A nanobody against a Streptomyces InsO family transposase

The target was an InsO family transposase from an unclassified Streptomyces, or possibly one domain of that protein.

Target sequence: MRITGIEGRHLRRRKRTTVPDRIASPAPDLVQRVFHAGDLDEKWCGDITYVQVGGSWMYLACVLDICSRRVLGWSMASHMRTELVIDALNMAVATRGGSVTGVIFHADRGAQYTAAMFAQVCDGYGIRRSMGRVGSSYDNALAESFWQGLKRETMYQRLFTTMRQARLEIFQWLTYYNVRRRHSALNYLSPVEFEQQHLSAAKLAIAA

Starting nanobody sequence: EVQLVESGGGLVQAGGSLRLSCVASGITISDDLTAWYRQPPGNERDWVATIADDRTDYADSVKGRFTVSRDNAKNTLYLQMNSLEPEDTATYYCWDDYKAIWGQGTLVTVSS

Predicted structure:
């Protein structure tokens, strides 16, 4: 679904966003050339994955900050209705304190992200949607690395037998990822440590 | 209707203690993964502690000082905060993972 053979940190991909289209495309690909973010809350990425639980499926939607790699919000459910991605987005906005005007939210053209209800929620927050394939090798590798880390460290370690077990294990991994999991791309900081350092540097620059 | 209501915040001197409460309605809190988050003034909302069944986990900055617990008979989540520091100043929120909802928050101010 989203396997790409792209090394991180380098933008190689040209987007197809310049052709006028008579079929409604509710959101252009606003990130077609630059998929890096130099600051927090410039660009977010939304995605969904499948989690096997016994003989059934759980679905996990996540919202990531492209600058810090932090997972800002997530939602787990036994359905893939639009509420799944709305709940993840609402959590992300709450994480940021409720004010996110101007954020670019990028996702695939999945039915959940193109739904009118999702668009209305984004509009209410002042979030600009960008729909299409992730257009850079850096952002593709970021999303793939994130899902691979989650799956390798939770699902591949054990089989989930109940939704409750799966929710607990995944929640614990997501908090570990944000708070403790270090990344070479963040100078060996966790996403939360990186954000704290980033915000502290911004405050010192202003005061100076 | 599912609702979380935090209380117990206030002004406390550094080194002091507070106990926060989060009363849940419309859910049975013992069945859910629940957590405490905090939002310092002008900053982002950060994870503090998680409790699910008898398992707890804490952010490094609060380990040894904060204890999350719950009283299933009262359907209430608690955060006992000891040895408070000015950096603990924040609005504290409880979170229920199953329903994907927040409480309204309770403000804790730690004066130096």
């Amino acid at each position: 679904m989203r396997i790409t053979g792209i090394e991180g940190r380098h933008l190689r991909r040209r987007k197809r966003t310049t052709v006028p289209d008579r079929i409604a495309s509710p959101a252009p690909d606003l990130v077609q050339r630059v998929f890096h973010a130099g600051d927090l809350d410039e660009k977010w990425c939304g995605d969904i994955t499948y989690v096997q639980v016994g003989g059934s499926w759980m679905y996990l939607a996540c919202v990531l900050d492209i600058c810090s790699r932090r997972v800002l919000g997530w939602s787990m459910a036994s359905h893939m209705r639009t509420e799944l991605v709305i709940d993840a987005l609402n959590m992300a906005v709450a994480t940021r304190g409720g004010s996110v005007t101007g954020v670019i939210f990028h996702a695939d053209r999945g039915a959940q992200y193109t739904a009118a209800m999702f668009a209305q929620v984004c509009d209410g927050y002042g979030i600009r949607r960008s729909m299409g394939r992730v257009g850079s090798s850096y952002d593709n590798a970021l999303a793939e690395s994130f899902w691979q880390g989650l799956k390798r460290e939770t699902m591949y370690q054990r089989l989930f037998t109940t939704m409750r077990q799966a929710r607990l294990e995944i929640f614990q991994w997501l908090t570990y990822y944000n708070v403790r999991r270090r990344h070479s791309a963040l100078n060996y900081l966790s996403p939360v440590e990186f954000e704290q350092q980033h915000l502290s540097a911004a405050k010192l620059a202003i005061a100076a | 209707e599912v609702q979380l209501v935090e209380s117990g915040g206030g002004l406390v001197q550094a080194g002091g203690s507070l106990r926060l409460s989060c009363v849940a309605s419309g859910i049975t809190i013992s069945d859910d993964l629940t957590a405490w988050y905090r939002q310092p003034p002008g900053n982002e909302r950060d994870w503090v502690a998680t409790i699910a069944d008898d398992r707890t986990d804490y952010a490094d900055s609060v380990k040894g000082r904060f204890t999350v617990s719950r009283d299933n008979a009262k359907n209430t989540l608690y955060l006992q905060m000891n040895s408070l520091e000015p950096e603990d100043t924040a609005t504290y929120y409880c979170w229920d993972d199953y329903k994907a909802i927040w409480g309204q928050g309770t403000l804790v101010t730690v004066s130096s």

The site was mostly helical. On the target, Leu168 and Phe171 formed a hydrophobic patch bordered by Arg164, Arg167, Gln172 and Thr175, with Arg180 farther along. The site also took in Trp74 on a strand, Arg70 in a loop, and a helical stretch including Met91, Ala94 and Thr95. The nanobody met this surface with its three CDR loops and part of its framework. Numbering ran sequentially along each chain, without an antibody numbering scheme.

Every structure and binding effect described here was predicted by computation, and none was measured. Each mutant was made from the running best, initially the starting nanobody, and compared with it.

Mutant 1. Aspartate in place of Leu33, in the binder's CDR1, was predicted to diminish binding greatly. The leucine had packed against the target's Leu168 and Phe171, whereas the mutant could not be docked with confidence. A carboxylate is costly to strip of water, and this greasy patch probably offered little in return. The change was dropped.

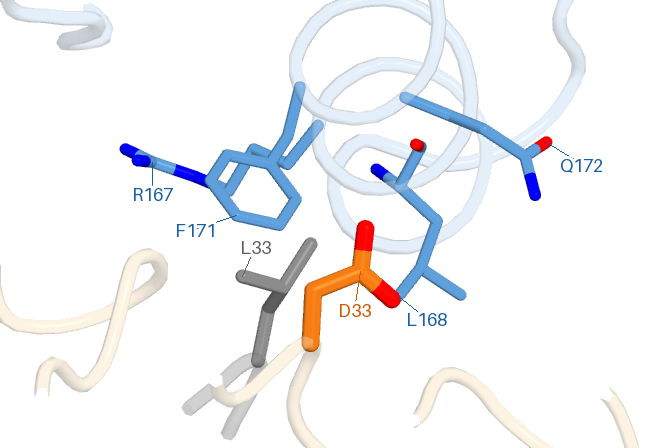
Aspartate in place of Leu33 near target Arg167, Leu168, Phe171 and Gln172, with the old side chain gray, the new one orange and target residues blue. Throughout, dashed lines are the polar contacts of just the one model drawn; the text counts only contacts that most of the models share.

Mutant 2. With asparagine in place of Asp32 and isoleucine in place of Leu33, both in CDR1, computed binding stayed about level. Binder residue 32 remained peripheral, grazing the target's Arg167 instead of Arg164. Isoleucine kept the contacts with target Leu168 and Phe171 and also reached Arg167, suggesting that another branched hydrocarbon could serve here. Neither change was kept.

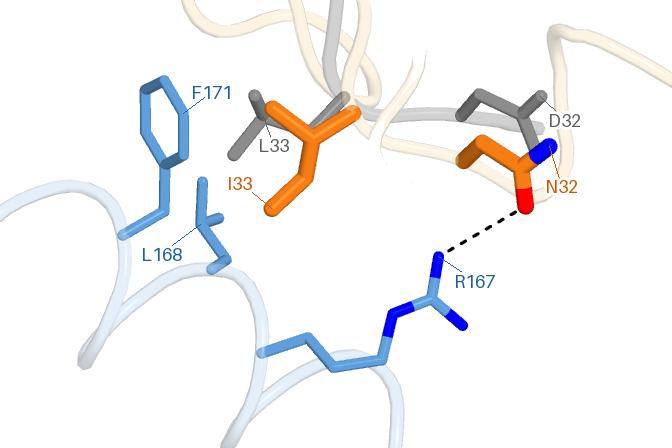
Isoleucine in place of Leu33 and asparagine in place of Asp32, with target Arg167, Leu168 and Phe171.

Mutant 3. Glutamate in place of Arg55, in CDR2, gave what was expected to be a much weaker binder. The arginine had lain against the target's Leu168, formed a salt bridge with Glu169 and hydrogen-bonded to Gln172. Glutamate only brushed Leu168 and Gln172. Losing the polar links may have contributed, at least in this setting, and the arginine stayed.

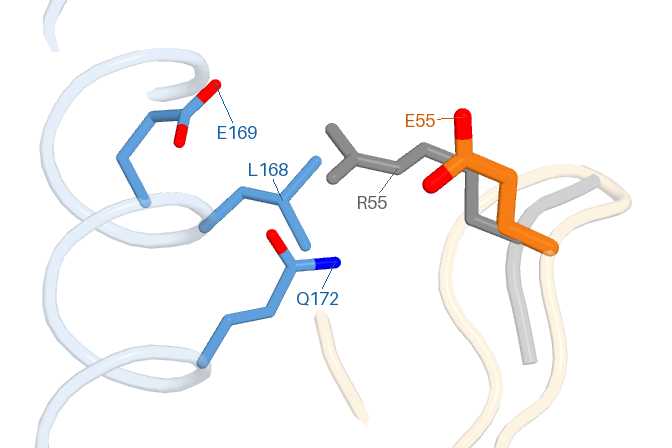
Glutamate in place of Arg55, with target Leu168, Glu169 and Gln172.

Mutant 4. Glutamate in place of Asp97, in CDR3, left predicted binding essentially unchanged. Both acids formed a salt bridge with the target's Arg167. The longer one packed against that arginine instead of Phe171, while binder Trp95 gained contact with target Trp74. The shared charge seemed to matter more than length, and aspartate was retained.

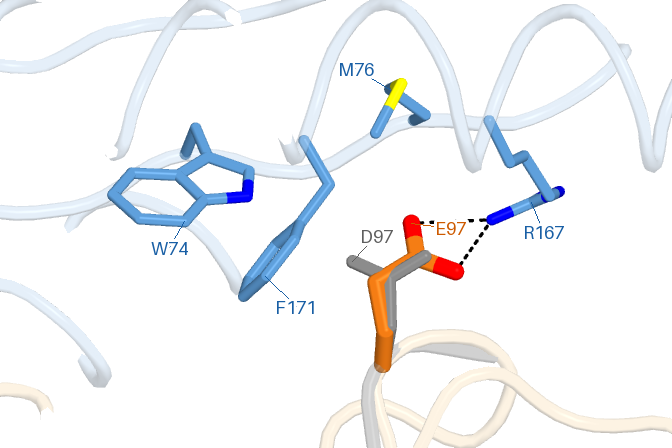
Glutamate in place of Asp97, with target Trp74, Met76, Arg167 and Phe171.

Mutant 5. With glutamine in place of Asp31 in CDR1 and tryptophan in place of Asp57 in CDR2, the nanobody was predicted to bind worse. Gln31 kept a backbone hydrogen bond to the target's Arg164 but traded the salt bridge for packing. Trp57 gave up a salt bridge with target Arg180 and lay against Leu168 and Gln172. Elsewhere, binder Ala52 lost contact with Leu168, and the salt bridges from binder Asp46 to Arg70 and binder Arg55 to Glu169 disappeared. The bulky ring may have displaced its neighbors, but neither change could be blamed alone. Both were discarded.

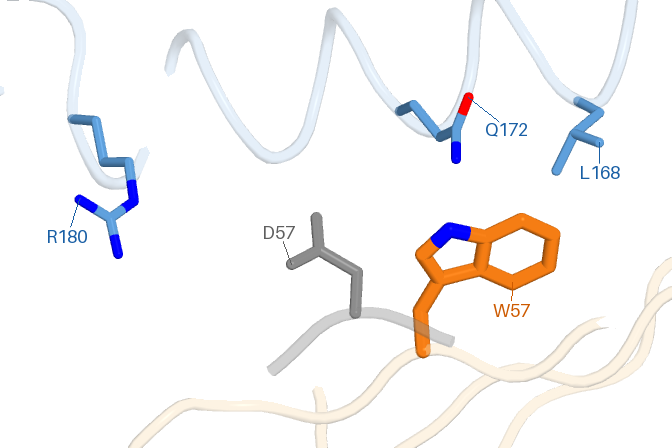
Tryptophan in place of Asp57, with target Leu168, Gln172 and Arg180.

Mutant 6. Glycine in place of Asp31 was predicted to boost binding. The salt bridge with the target's Arg164 vanished, the backbone hydrogen bond to it survived, and binder Asp97 gained a hydrogen bond to target Trp74. Glycine's flexibility may have let the loops settle more comfortably, and the salt bridge appeared dispensable. This mutant became the running best.

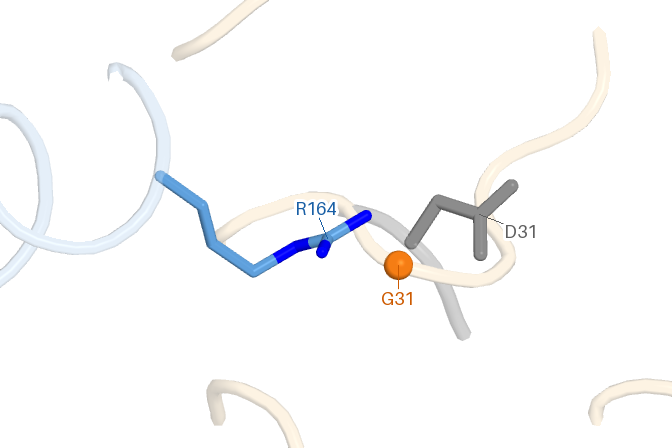
Glycine in place of Asp31, with target Arg164.

Mutant 7. Glutamate in place of Arg55, now alongside Gly31, made little difference to computed binding. The links to the target's Glu169 and Gln172 were lost again, although this time the glutamate packed against Leu168. That packing might have softened the loss, but the contacts did not fully explain the contrast with mutant 3. Arginine remained in the running best.

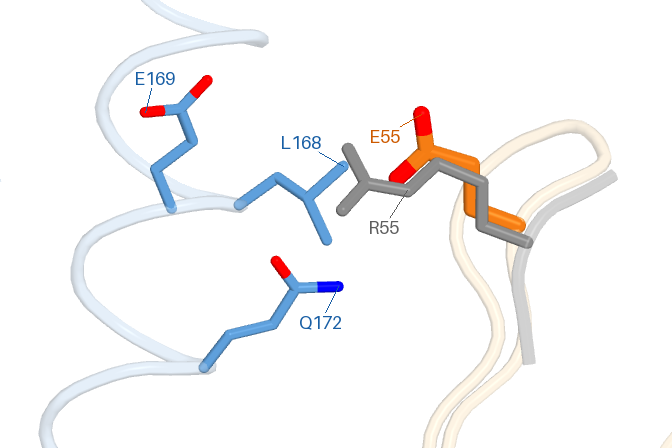
Glutamate in place of Arg55 in the Gly31 design, with target Leu168, Glu169 and Gln172.

Mutant 8. With alanine in place of Trp95, in CDR3, computed binding went down sharply. The indole had rested on the target's Met91 and Phe171, and without it no reliable binding pose emerged. A methyl group presumably could not fill the space between these hydrophobic residues. The tryptophan was kept.

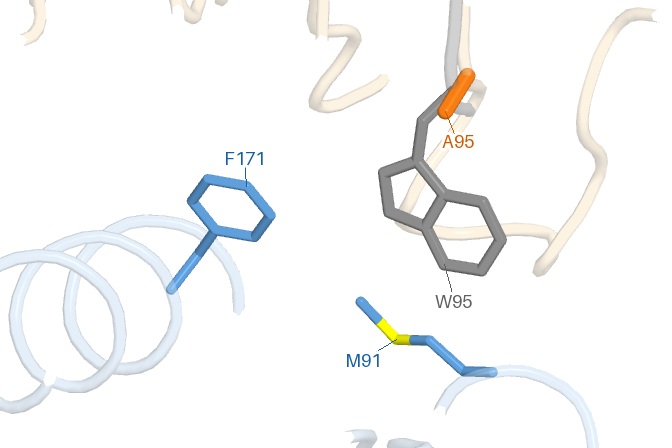
Alanine in place of Trp95, laid onto the earlier design's pose, with target Met91 and Phe171.

Mutant 9. Glutamine in place of Asp57, together with aspartate in place of Tyr98 in CDR3, produced what was expected to be a stronger binder. Gln57 packed against the target's Gln172, while the old salt bridge to Arg180 and binder Tyr58's backbone hydrogen bond to that arginine were lost. Asp98 preserved the tyrosine's packing on target Arg167 and added a salt bridge. Binder Leu33 and the backbone of Asp97 also engaged Arg167, and binder Asp53 packed on Arg164. The new charge pairing was a plausible cause, though this mutant could not separate the changes. Both entered the running best.

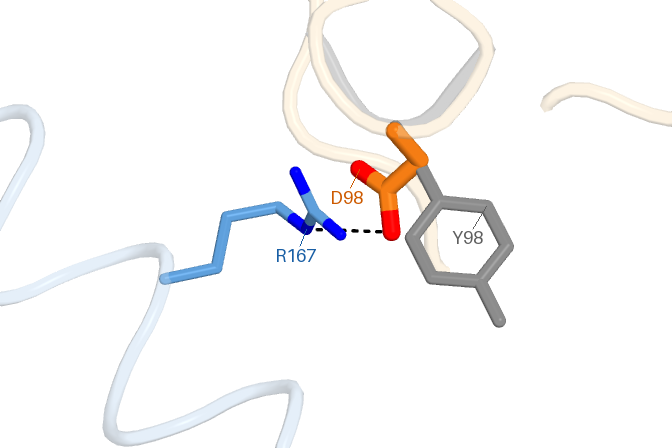
Aspartate in place of Tyr98, with target Arg167.

Mutant 10. Phenylalanine in place of Asp98 was predicted to diminish binding. The ring packed against the target's Arg164 and Arg167 but could form no salt bridge. Binder Asp97 also lost its backbone hydrogen bond to Arg167, and binder Asp53 its packing on Arg164. Aromatic contact seemed a poor substitute for negative charge, so Asp98 stayed.

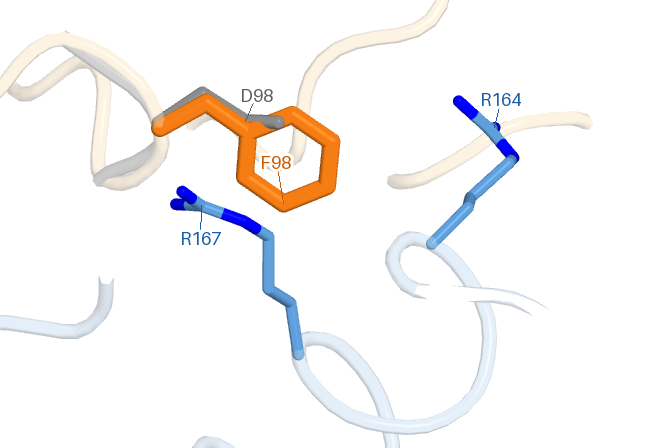
Phenylalanine in place of Asp98, with target Arg164 and Arg167.

Mutant 11. With arginine in place of Thr50, in CDR2, the nanobody was predicted to bind far worse. Like threonine, arginine touched the target's Phe171, and it also reached Gln172. In the binder's framework, Glu44 gained a salt bridge with target Arg70, but Arg45 lost hydrogen bonds to Arg70 and Ala94 and its packing on Thr95. A long, charged side chain probably fitted badly here and shifted the whole interface. The change was rejected.

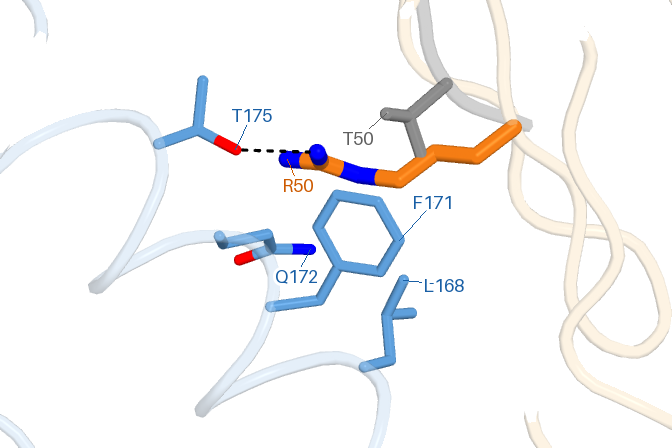
Arginine in place of Thr50, with target Leu168, Phe171, Gln172 and Thr175.

Mutant 12. Computed binding went up with leucine in place of Ala52, in CDR2. Alanine had touched only the target's Leu168, whereas leucine also reached Arg164. The extra hydrocarbon apparently covered the edge of the patch better, outweighing the loss of binder Glu44's salt bridge with target Arg96 and binder Asp53's packing on Arg164. This became the running best.

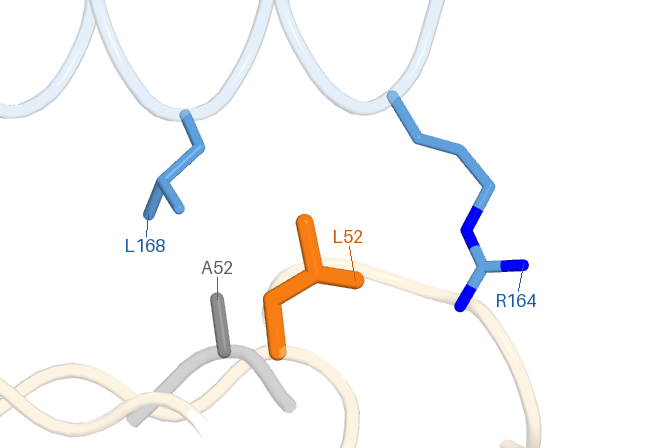
Leucine in place of Ala52, with target Arg164 and Leu168.

Mutant 13. Arginine in place of Gln57 had no appreciable effect on predicted binding. Either side chain packed against the target's Gln172, suggesting that both long, polar residues fitted. Elsewhere, binder Gly31 regained a backbone hydrogen bond to target Arg164, which had lapsed in the running best, and binder Glu44 approached the like-charged target Glu195. Glutamine was retained.

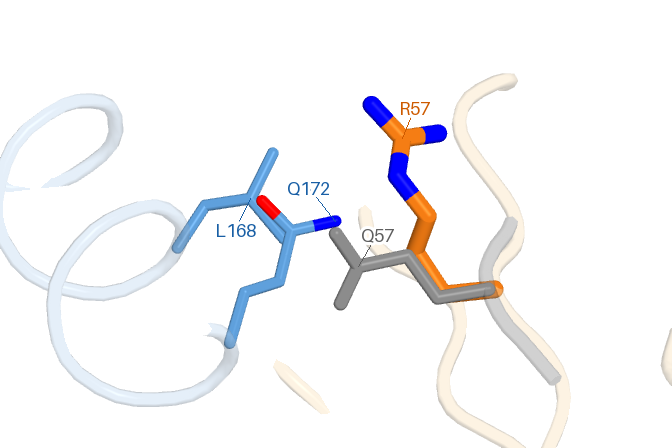
Arginine in place of Gln57, with target Leu168 and Gln172.

Mutant 14. Tyrosine in place of Asp98, restoring the original residue, was predicted to diminish binding greatly. Packing on the target's Arg167 persisted without the salt bridge, and binder Asp97 lost its hydrogen bonds to Trp74 and Arg167. Binder Gly31 recovered its backbone bond to Arg164, apparently to little avail. With mutant 10, this supported a real contribution from Asp98 to the predicted gain in mutant 9. The aspartate stayed.

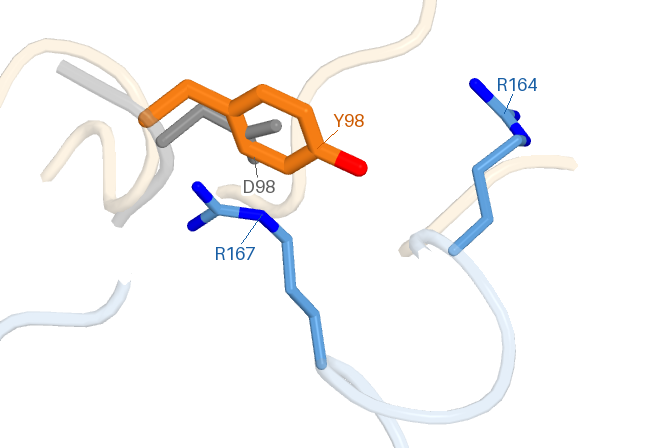
Tyrosine in place of Asp98, with target Arg164 and Arg167.

Mutant 15. With isoleucine in place of Leu52, the nanobody was expected to be a weaker binder. Isoleucine kept the contact with the target's Leu168 but, like alanine, missed Arg164, although binder Gly31 again hydrogen-bonded to that arginine. As the two side chains are isomers, shape was the likely cause, since isoleucine branches nearer the backbone. Leucine was kept.

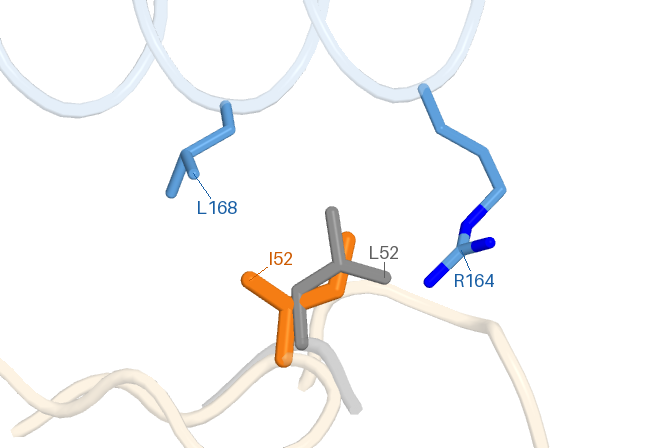
Isoleucine in place of Leu52, with target Arg164 and Leu168.

The best design overall was mutant 12, carrying Gly31, Leu52, Gln57 and Asp98. It was predicted to bind far better than the starting nanobody, with a confidently modelled interface.

Final nanobody sequence: EVQLVESGGGLVQAGGSLRLSCVASGITISGDLTAWYRQPPGNERDWVATILDDRTQYADSVKGRFTVSRDNAKNTLYLQMNSLEPEDTATYYCWDDDKAIWGQGTLVTVSS

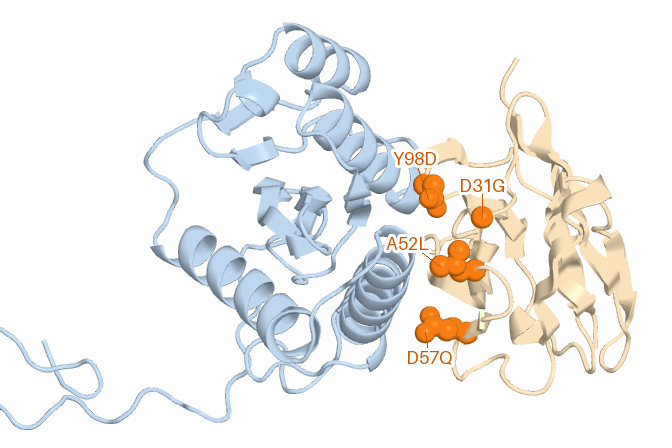
The whole final complex, with the target pale blue, the binder pale orange and side chains that differ from the start as orange spheres.

The predictions favored hydrophobic cover over the target's Leu168, Phe171 and Met91. On the binder, that meant a branched hydrocarbon at 33, the large ring of Trp95, compact threonine at 50, and leucine at 52 to span Leu168 and Arg164. They also favored acids at binder positions 97 and 98 facing target Arg167, with either aspartate or glutamate accepted at 97. Glycine was preferred to aspartate at 31, so not every salt bridge was worth keeping. Position 57 accepted glutamine or arginine, and arginine was the safer choice at 55, though its value depended on context.

Binder Arg45, Asp46, Trp47, Asp53 and Asp60 supplied further contacts, but were never varied. The changes that the predictions discouraged were an acid at 33, alanine at 95, arginine at 50, isoleucine for leucine at 52, and an aromatic ring at 98, where the target's Arg167 appeared best served by a carboxylate.